# Mutating a nanobody against a peptidylprolyl isomerase

The starting design is a 118-residue nanobody modelled against a eukaryotic peptidylprolyl isomerase. Residues are numbered sequentially along each chain, not by an antibody scheme.

Target sequence: PQAGDLIKLKYKAYLPSGQMFDSSEGPGRKPIAAKFKKQPILNPGVEEALATMKEGGKRVIQVPPAMAYGEKGIKIETKDGGSEYLVPPNAKLQYELELLSV

Starting nanobody: QVQLQESGGGLVQAGGSLRLSCAASAATSGFYLMGWYRQAPGKERAAAAAALGAGSVYAADSVKGRFTISRDNAKNTVYLQMNSLKPEDTAVYYCAAGRYGDDGLEYWGQGTQVTVSS

Predicted complex (target, then binder):
Amino acid sequence: PQAGDLIKLKYKAYLPSGQMFDSSEGPGRKPIAAKFKKQPILNPGVEEALATMKEGGKRVIQVPPAMAYGEKGIKIETKDGGSEYLVPPNAKLQYELELLSV
Amino acid sequence: QVQLQESGGGLVQAGGSLRLSCAASAATSGFYLMGWYRQAPGKERAAAAAALGAGSVYAADSVKGRFTISRDNAKNTVYLQMNSLKPEDTAVYYCAAGRYGDDGLEYWGQGTQVTVSS
Repeated sequence: PQAGDLIKLKYKAYLPSGQMFDSSEGPGRKPIAAKFKKQPILNPGVEEALATMKEGGKRVIQVPPAMAYGEKGIKIETKDGGSEYLVPPNAKLQYELELLSV
Repeated sequence: QVQLQESGGGLVQAGGSLRLSCAASAATSGFYLMGWYRQAPGKERAAAAAALGAGSVYAADSVKGRFTISRDNAKNTVYLQMNSLKPEDTAVYYCAAGRYGDDGLEYWGQGTQVTVSS
């Protein structure tokens, strides 16, 4: 894709434990539609991979924390009003990517 | 230097709705994480809702179905629509944003109080 192209992206995202923490599938979810290099897409690691992908392409990538959510991770509220990490500090993440259209 | 400014907080009766806005002073095209965090007395500050770039949104289970985060990159603004409010939603709500890497969420607003009365 080139800068400004409207892309459609399916993805699944996994923690180092193997637990899925985000995806474009499931209730109320759909593929990301975004303008490449004009809108942020998930994290810089995913965008680096997208730059070398072709329409219809599929890729599994590992994203180091420096290219994702770093030392801070993402802390979220739990059902009981406490907190937990959606993405732990210093987590290396795995993404399964499918570039549906360019 | 990016500054975040929240608006839309206040006092509302249970069952009511509020829409929070967070305007950034500069372009947010490089912000991969923008979100609404809240902290009630005695609790840790944690994300109620977050946007992971374009098209990917998260809402905590405690607010799922009631709160909706959205992001308008043309206006450099993130919104939180809060419906069916409950007294336990009473908290200071912070807008936060981060670019990437180890800096994480590097920009925070001052916070806006939301108080839900029964």

The binder uses both its loops and its framework. In CDR1, Y32 lies against target P40, N43 and P44 and hydrogen-bonds to E47. In CDR2, S56 hydrogen-bonds to target Y11 and D22, while Y58 rests on target I76 and L86. Framework A47 pairs backbone to backbone with target K75 and E77, and binder R38 forms a salt bridge with that same E77.

All structures and outcomes here are computed, and none has been confirmed by experiment. Each design is built on and compared with the template, the best sequence so far.

## Design 1: F31L+S56D

The predicted change in binding for F31L+S56D is a decrease. In the template, binder F31 only grazes target P40, whereas S56 hydrogen-bonds to target Y11 and D22. An aspartate there would bring negative charge beside D22, a plausible penalty, but the variant cannot be placed reliably and neither mutation is tested alone.

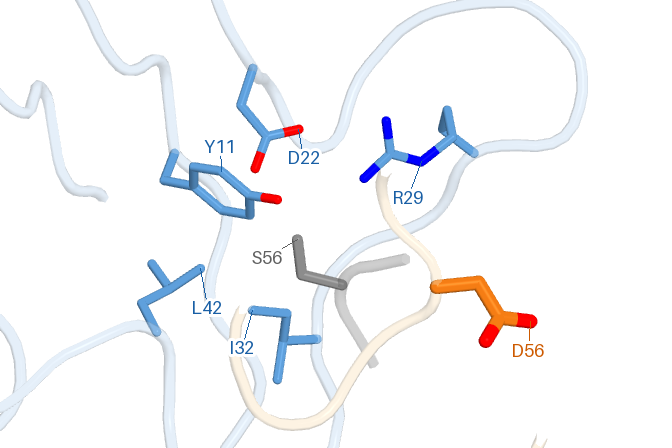
S56D near target Y11, D22 and R29, with the old side chain gray, the new one orange and target residues blue. These views use one predicted model apiece and draw its polar contacts as dashes; the text counts only contacts that most of the models share.

## Design 2: S29T+Y58W

Binding-wise, the S29T+Y58W variant is predicted to be about unchanged. The binder adopts a different pose, in which the larger W58 keeps target I76 and L86, reaches T78 and hydrogen-bonds to E84. Binder T29 loses the serine's faint contact with target K38 through P40. The added contacts bring no net benefit, and the template stays.

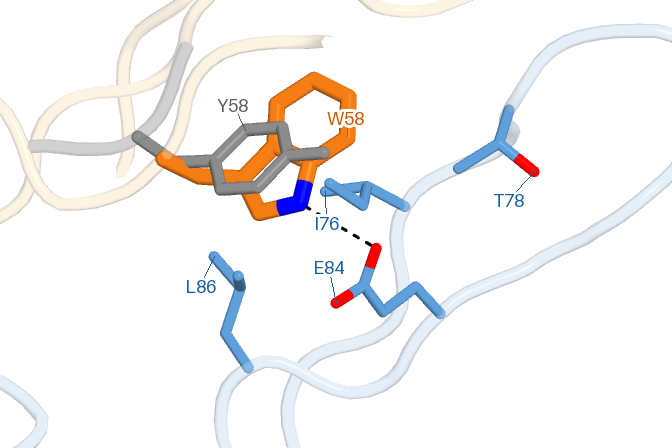
Y58W with target I76, T78, E84 and L86, the old binder overlaid on the new pose.

## Design 3: Y32N+G53Q

The predicted effect of Y32N+G53Q on binding is a reduction. Asparagine removes the ring that covers target P40, N43 and P44, and glutamine adds bulk where binder G53 skims target P40 and L42. Either could matter, but no dependable arrangement emerges to show which.

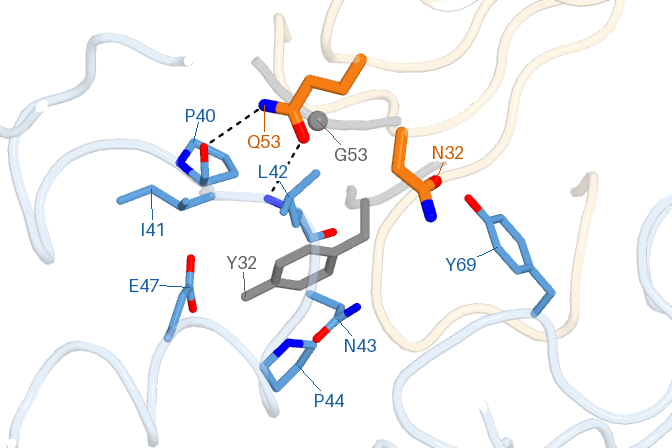
Y32N+G53Q beside target P40, L42, N43, P44 and E47.

## Design 4: T28I+Y58F

With T28I+Y58F in place, predicted binding is about the same as for the template. Binder F58 keeps target L86 and exchanges I76 for D22, so the tyrosine hydroxyl appears dispensable. Binder I28 makes no lasting contact, and binder S62 gains a hydrogen bond to target E77. Neither mutation is kept.

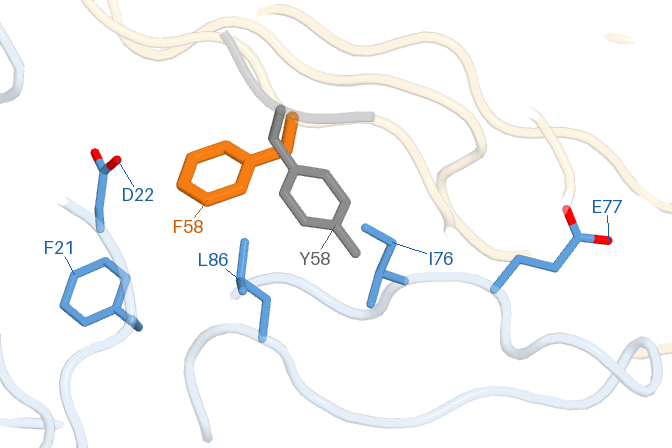
Y58F among target F21, D22, I76 and L86.

## Design 5: S29G+G53N+G104Q

S29G+G53N+G104Q gives a binder predicted to be on par with the template. Both new amides find partners in an adjusted pose. N53 meets target I32 and L42 and hydrogen-bonds to the L42 backbone, while Q104 bonds to the backbone of target K75. Binder position 29 remains marginal. The salt bridge from binder R38 and the hydrogen bond from binder E44 to target S83 disappear, perhaps cancelling the gains. The template stays.

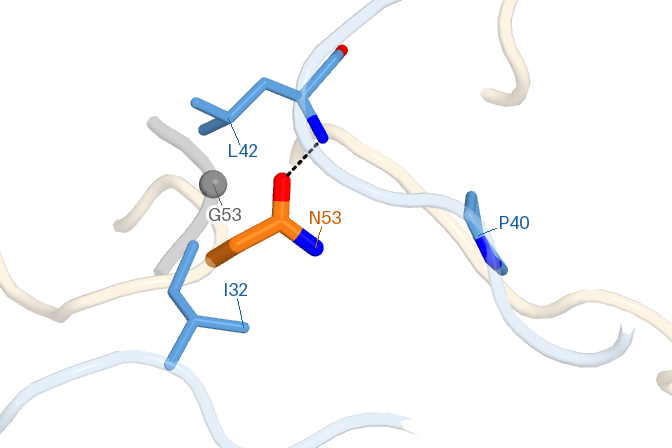
G53N with target I32, P40 and L42, the old binder overlaid on the new pose.

## Design 6: Y32S+G101Q

Applied to the template, Y32S+G101Q is predicted to be binding-neutral. The binder repositions, and S32 trades the tyrosine's contacts for a backbone hydrogen bond and contact with target Y69. Binder Q101 just brushes target P44. CDR2 loses bonds to target P40, Y11 and R29 but gains one to D22. The ring at binder position 32 thus seems replaceable when the interface can rearrange. The starting design remains the template.

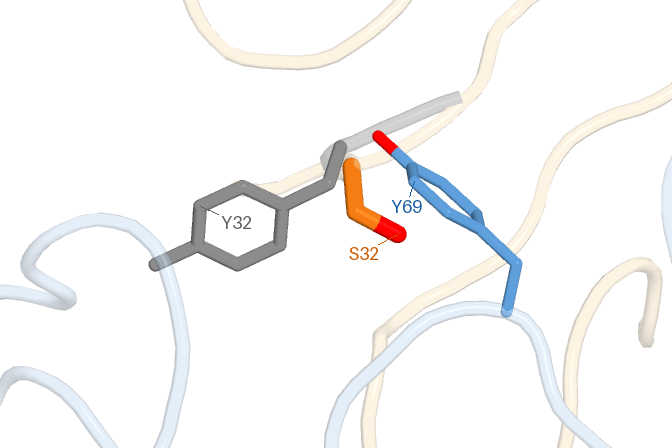
Y32S beside target Y69, the old binder overlaid on the new pose.

## Design 7: G55S+D102E+G104R

For G55S+D102E+G104R, the computed change in binding is a decrease. In the template, binder G55 is close to target I32, D102 to E71 and G104 to K72. Glutamate preserves one pairing of like charges and arginine could create another. This remains conjecture, since the variant's placement is uncertain.

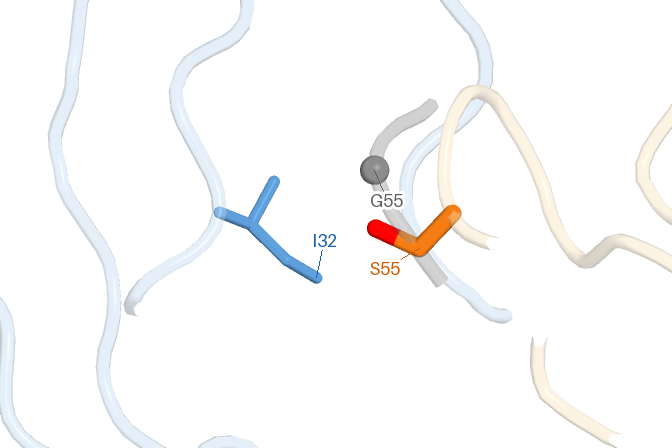
G55S near target I32, the variant overlaid on the template's pose.

## Design 8: A54P+G55F

In predicted binding, the A54P+G55F variant is improved. Where glycine hardly reached target I32, binder F55 now spreads over Y11, S23, S24, R29 and I32, and its backbone hydrogen-bonds to D22. Binder P54 gives up the alanine's backbone bond with target P40 and leans on L42.

The binder resettles, with its L33 and L52 engaging target Y69 and its Y32 leaving target N43, P44 and E47. Burying a ring and stiffening the loop with proline could both contribute. This design becomes the template.

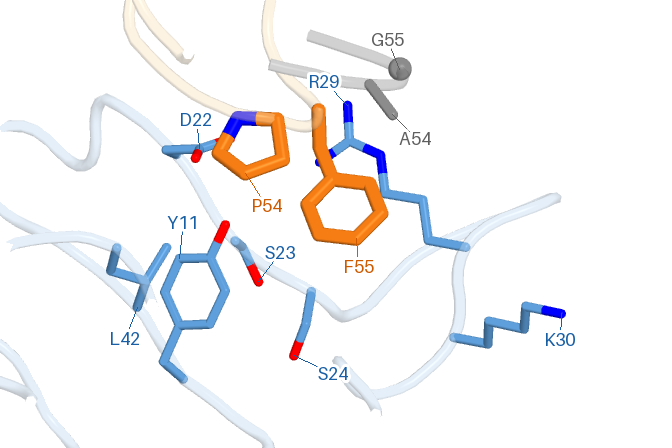
A54P+G55F with target Y11, D22, S23, S24, R29 and L42, the old binder overlaid on the new pose.

## Design 9: T28I+F55G+G101S

Judged against the new template, the predicted effect of T28I+F55G+G101S is a reduction in binding. Returning binder position 55 to glycine leaves only a glancing contact with target R29. Binder S101 also loses the glycine's backbone bond to target A68, while position 28 stays out of steady contact. The result fits a useful role for F55, though it does not isolate one.

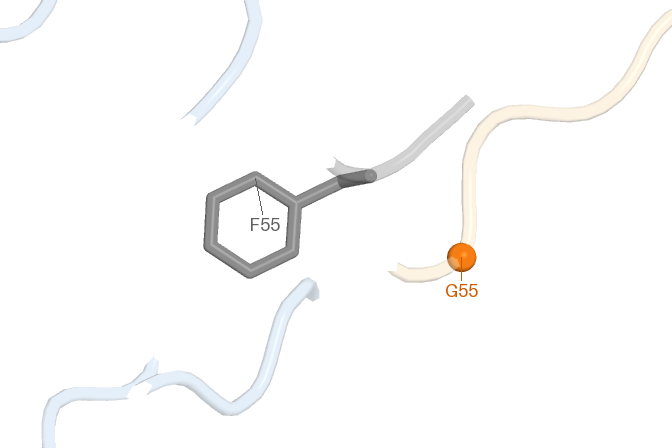
F55G, the old binder overlaid on the new pose, with no target residue close enough to draw.

## Design 10: Y32H+Y58T+L105Q

With Y32H+Y58T+L105Q in place, predicted binding is far weaker than for the template. Three contacting binder residues change together. Y32 bonds to the backbone of target P40, Y58 bonds to the F21 backbone and covers F21 and L86, and L105 rests on target I74. Polar replacements may suit the greasy patches poorly, but there is no trustworthy pose to check this against.

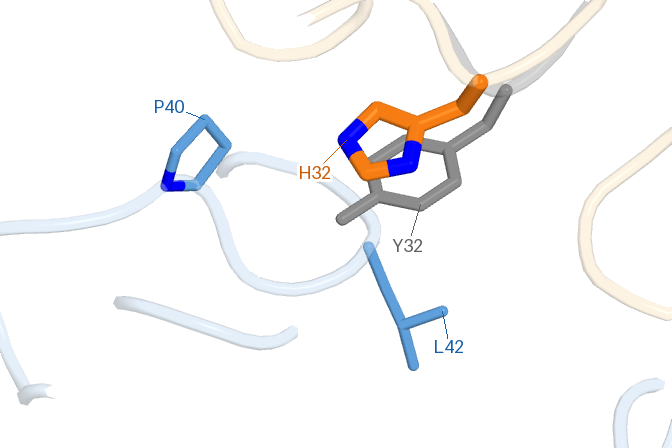
Y32H near target P40 and L42, the variant overlaid on the template's pose.

## Design 11: G30N+S56R+G104L

G30N+S56R+G104L leaves the binder likely level with the template in predicted binding. Binder R56 exchanges the serine's bonds to target F21 and D22 for one to Y11, and comes near the positive R29. Binder L104 gains target Y69, while N30 finds no stable partner. As the binder moves, its Y32 recovers target N43, P44 and E47, but its L33 loses Y69 and I74. The trades appear to balance, and the template stays.

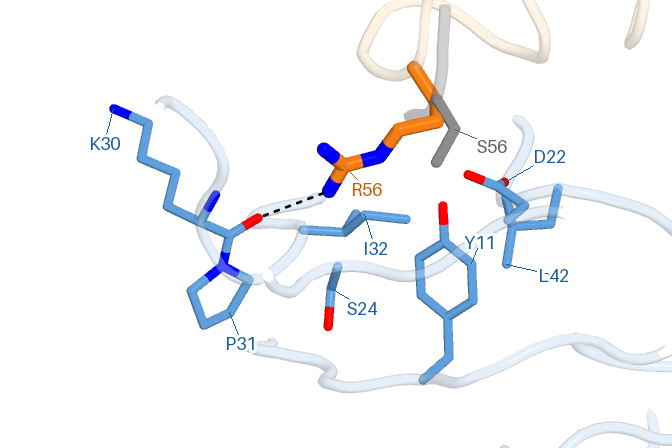
S56R with target Y11, D22, S24 and I32, the old binder overlaid on the new pose.

## Design 12: G53N+S56R+L105Y

Applied to the template, G53N+S56R+L105Y is predicted to favor binding. In a somewhat altered pose, binder N53 hydrogen-bonds to target Y11 and D22 and touches L42. Binder R56 lies along target D22 and R29, despite sharing the latter's charge. Binder Y105 keeps the leucine's contact with target I74, and framework K43 gains a bond to the backbone of target G81.

G53N and S56R each appeared earlier in a neutral design. They may work better together, with asparagine taking over the serine's bonding to target D22, but Y105 could also contribute. All three are carried forward.

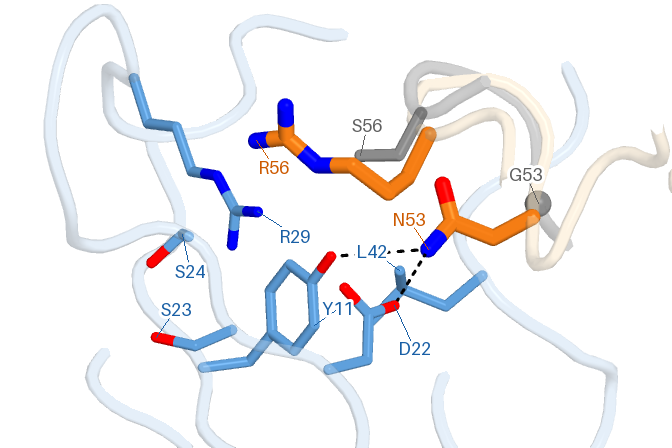
G53N+S56R with target Y11, D22, R29 and L42, the old binder overlaid on the new pose.

## Design 13: V57T

The predicted change in binding for V57T is a decrease. Neither side chain holds a consistent contact with the target, so local contacts do not explain the result. Elsewhere, binder A60 gains target E77, but binder K43 loses its bond to target G81 and P54 leaves target L42, suggesting an indirect effect. V57 stays.

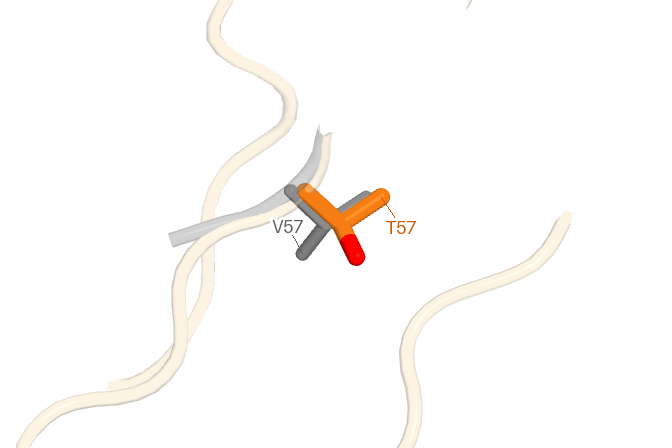
V57T, with no target residue close enough to draw.

## Design 14: P54G+F55G

Binding-wise, the P54G+F55G variant is predicted to be greatly impaired. In the template, binder P54 sits against target P40 and L42, and F55 against I32. The glycines keep none of this, and the binder slips, losing framework contacts with target K75 and G81 too. Lost nonpolar surface and a floppier loop are both plausible causes.

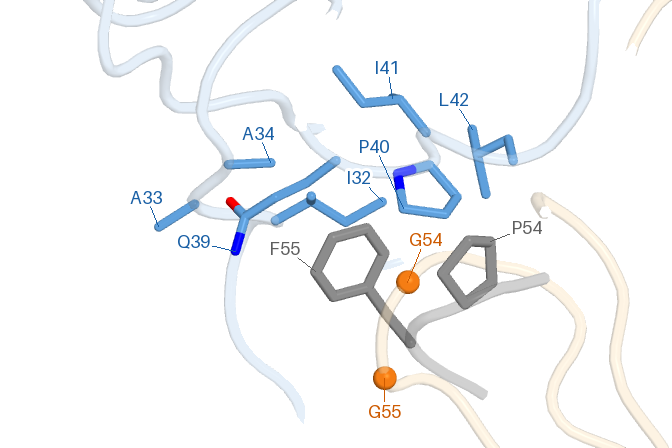
P54G+F55G near target I32, P40, I41 and L42.

## Design 15: Y58V

The predicted effect of Y58V on binding is an improvement. Valine keeps target L86 and lets go of I76, while binder A60 gains contact with target E77. A compact nonpolar side chain may let the neighboring framework sit closer. That would fit the lack of gain from tryptophan and phenylalanine, although they were tried on an earlier template. The similarly small but polar threonine appeared only alongside other mutations. V58 is kept.

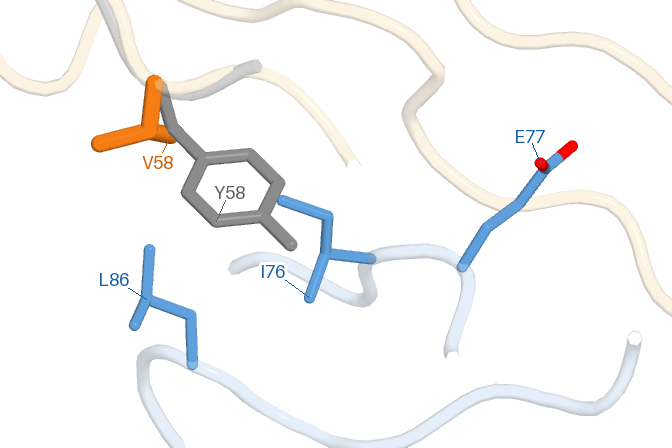
Y58V beside target I76, E77 and L86.

## Design 16: N53F+Y100F+Y105I

With N53F+Y100F+Y105I in place, binding is predicted to be much weaker than for the template. Binder F53 touches target P40 and makes a backbone bond with L42, but cannot reproduce the asparagine's bonds to Y11 and D22. Binder I105 leaves target I74 and only skims K72. Binder F100 still rests on target P44, so the other two mutations are the likelier causes.

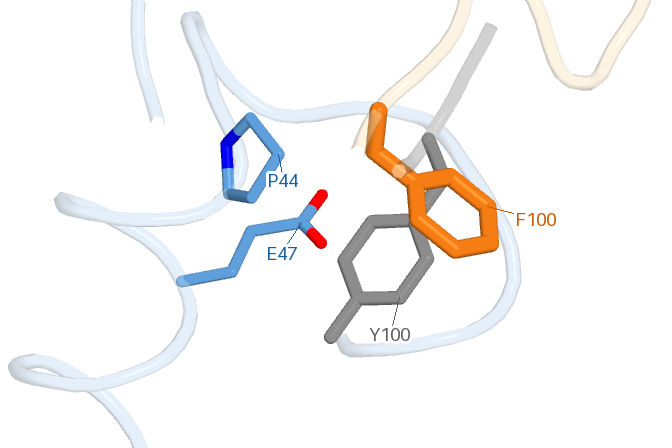
Y100F beside target P44 and E47.

## The resulting nanobody

The best design is design 15, which carries G53N+A54P+G55F+S56R+Y58V+L105Y. Its predicted binding is far better than the starting design's, and its interface is modelled with confidence.

Final sequence: QVQLQESGGGLVQAGGSLRLSCAASAATSGFYLMGWYRQAPGKERAAAAAALNPFRVVAADSVKGRFTISRDNAKNTVYLQMNSLKPEDTAVYYCAAGRYGDDGYEYWGQGTQVTVSS

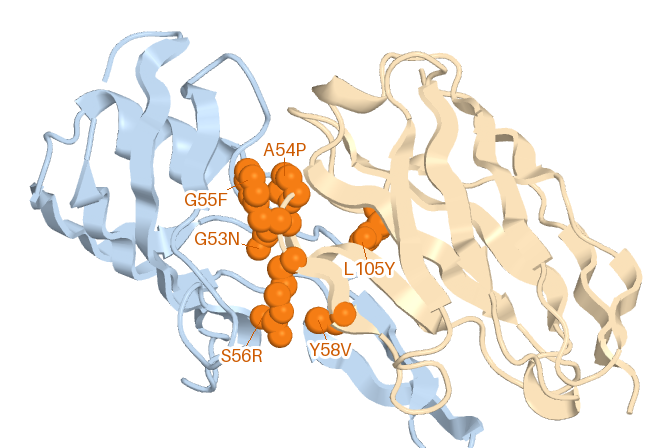
The final complex, with the target pale blue, the binder pale orange and side chains that differ from the start as orange spheres.

## What this target wants

The predictions favor a CDR2 that combines polar and nonpolar contacts. Binder position 53 suits an asparagine that bonds to target Y11 and D22, accompanied by R56, which forms a salt bridge with D22 in the final model. Proline at binder 54 and phenylalanine at 55 cover target I32, P40, I41 and L42. At binder 58, a compact valine against target L86 is preferred to tyrosine, the only gain traced to a single mutation.

Around this loop, the favored model has binder Y32 and Y100 on target P44, binder L33 on Y69 and binder Y105 on I74. The framework, never mutated here, holds the target's K75 to K79 stretch through backbone pairing at binder A47 and salt bridges from binder R38, E44 and D61.

The predictions disfavor glycines at binder 54 and 55 together, and threonine at 57. On the weaker evidence of combined mutations, they also argue against aspartate at binder 56, glutamine or phenylalanine at 53, and residues at 105 that give up target I74. Extra contacts alone are no guarantee, since several designs add them without any predicted gain.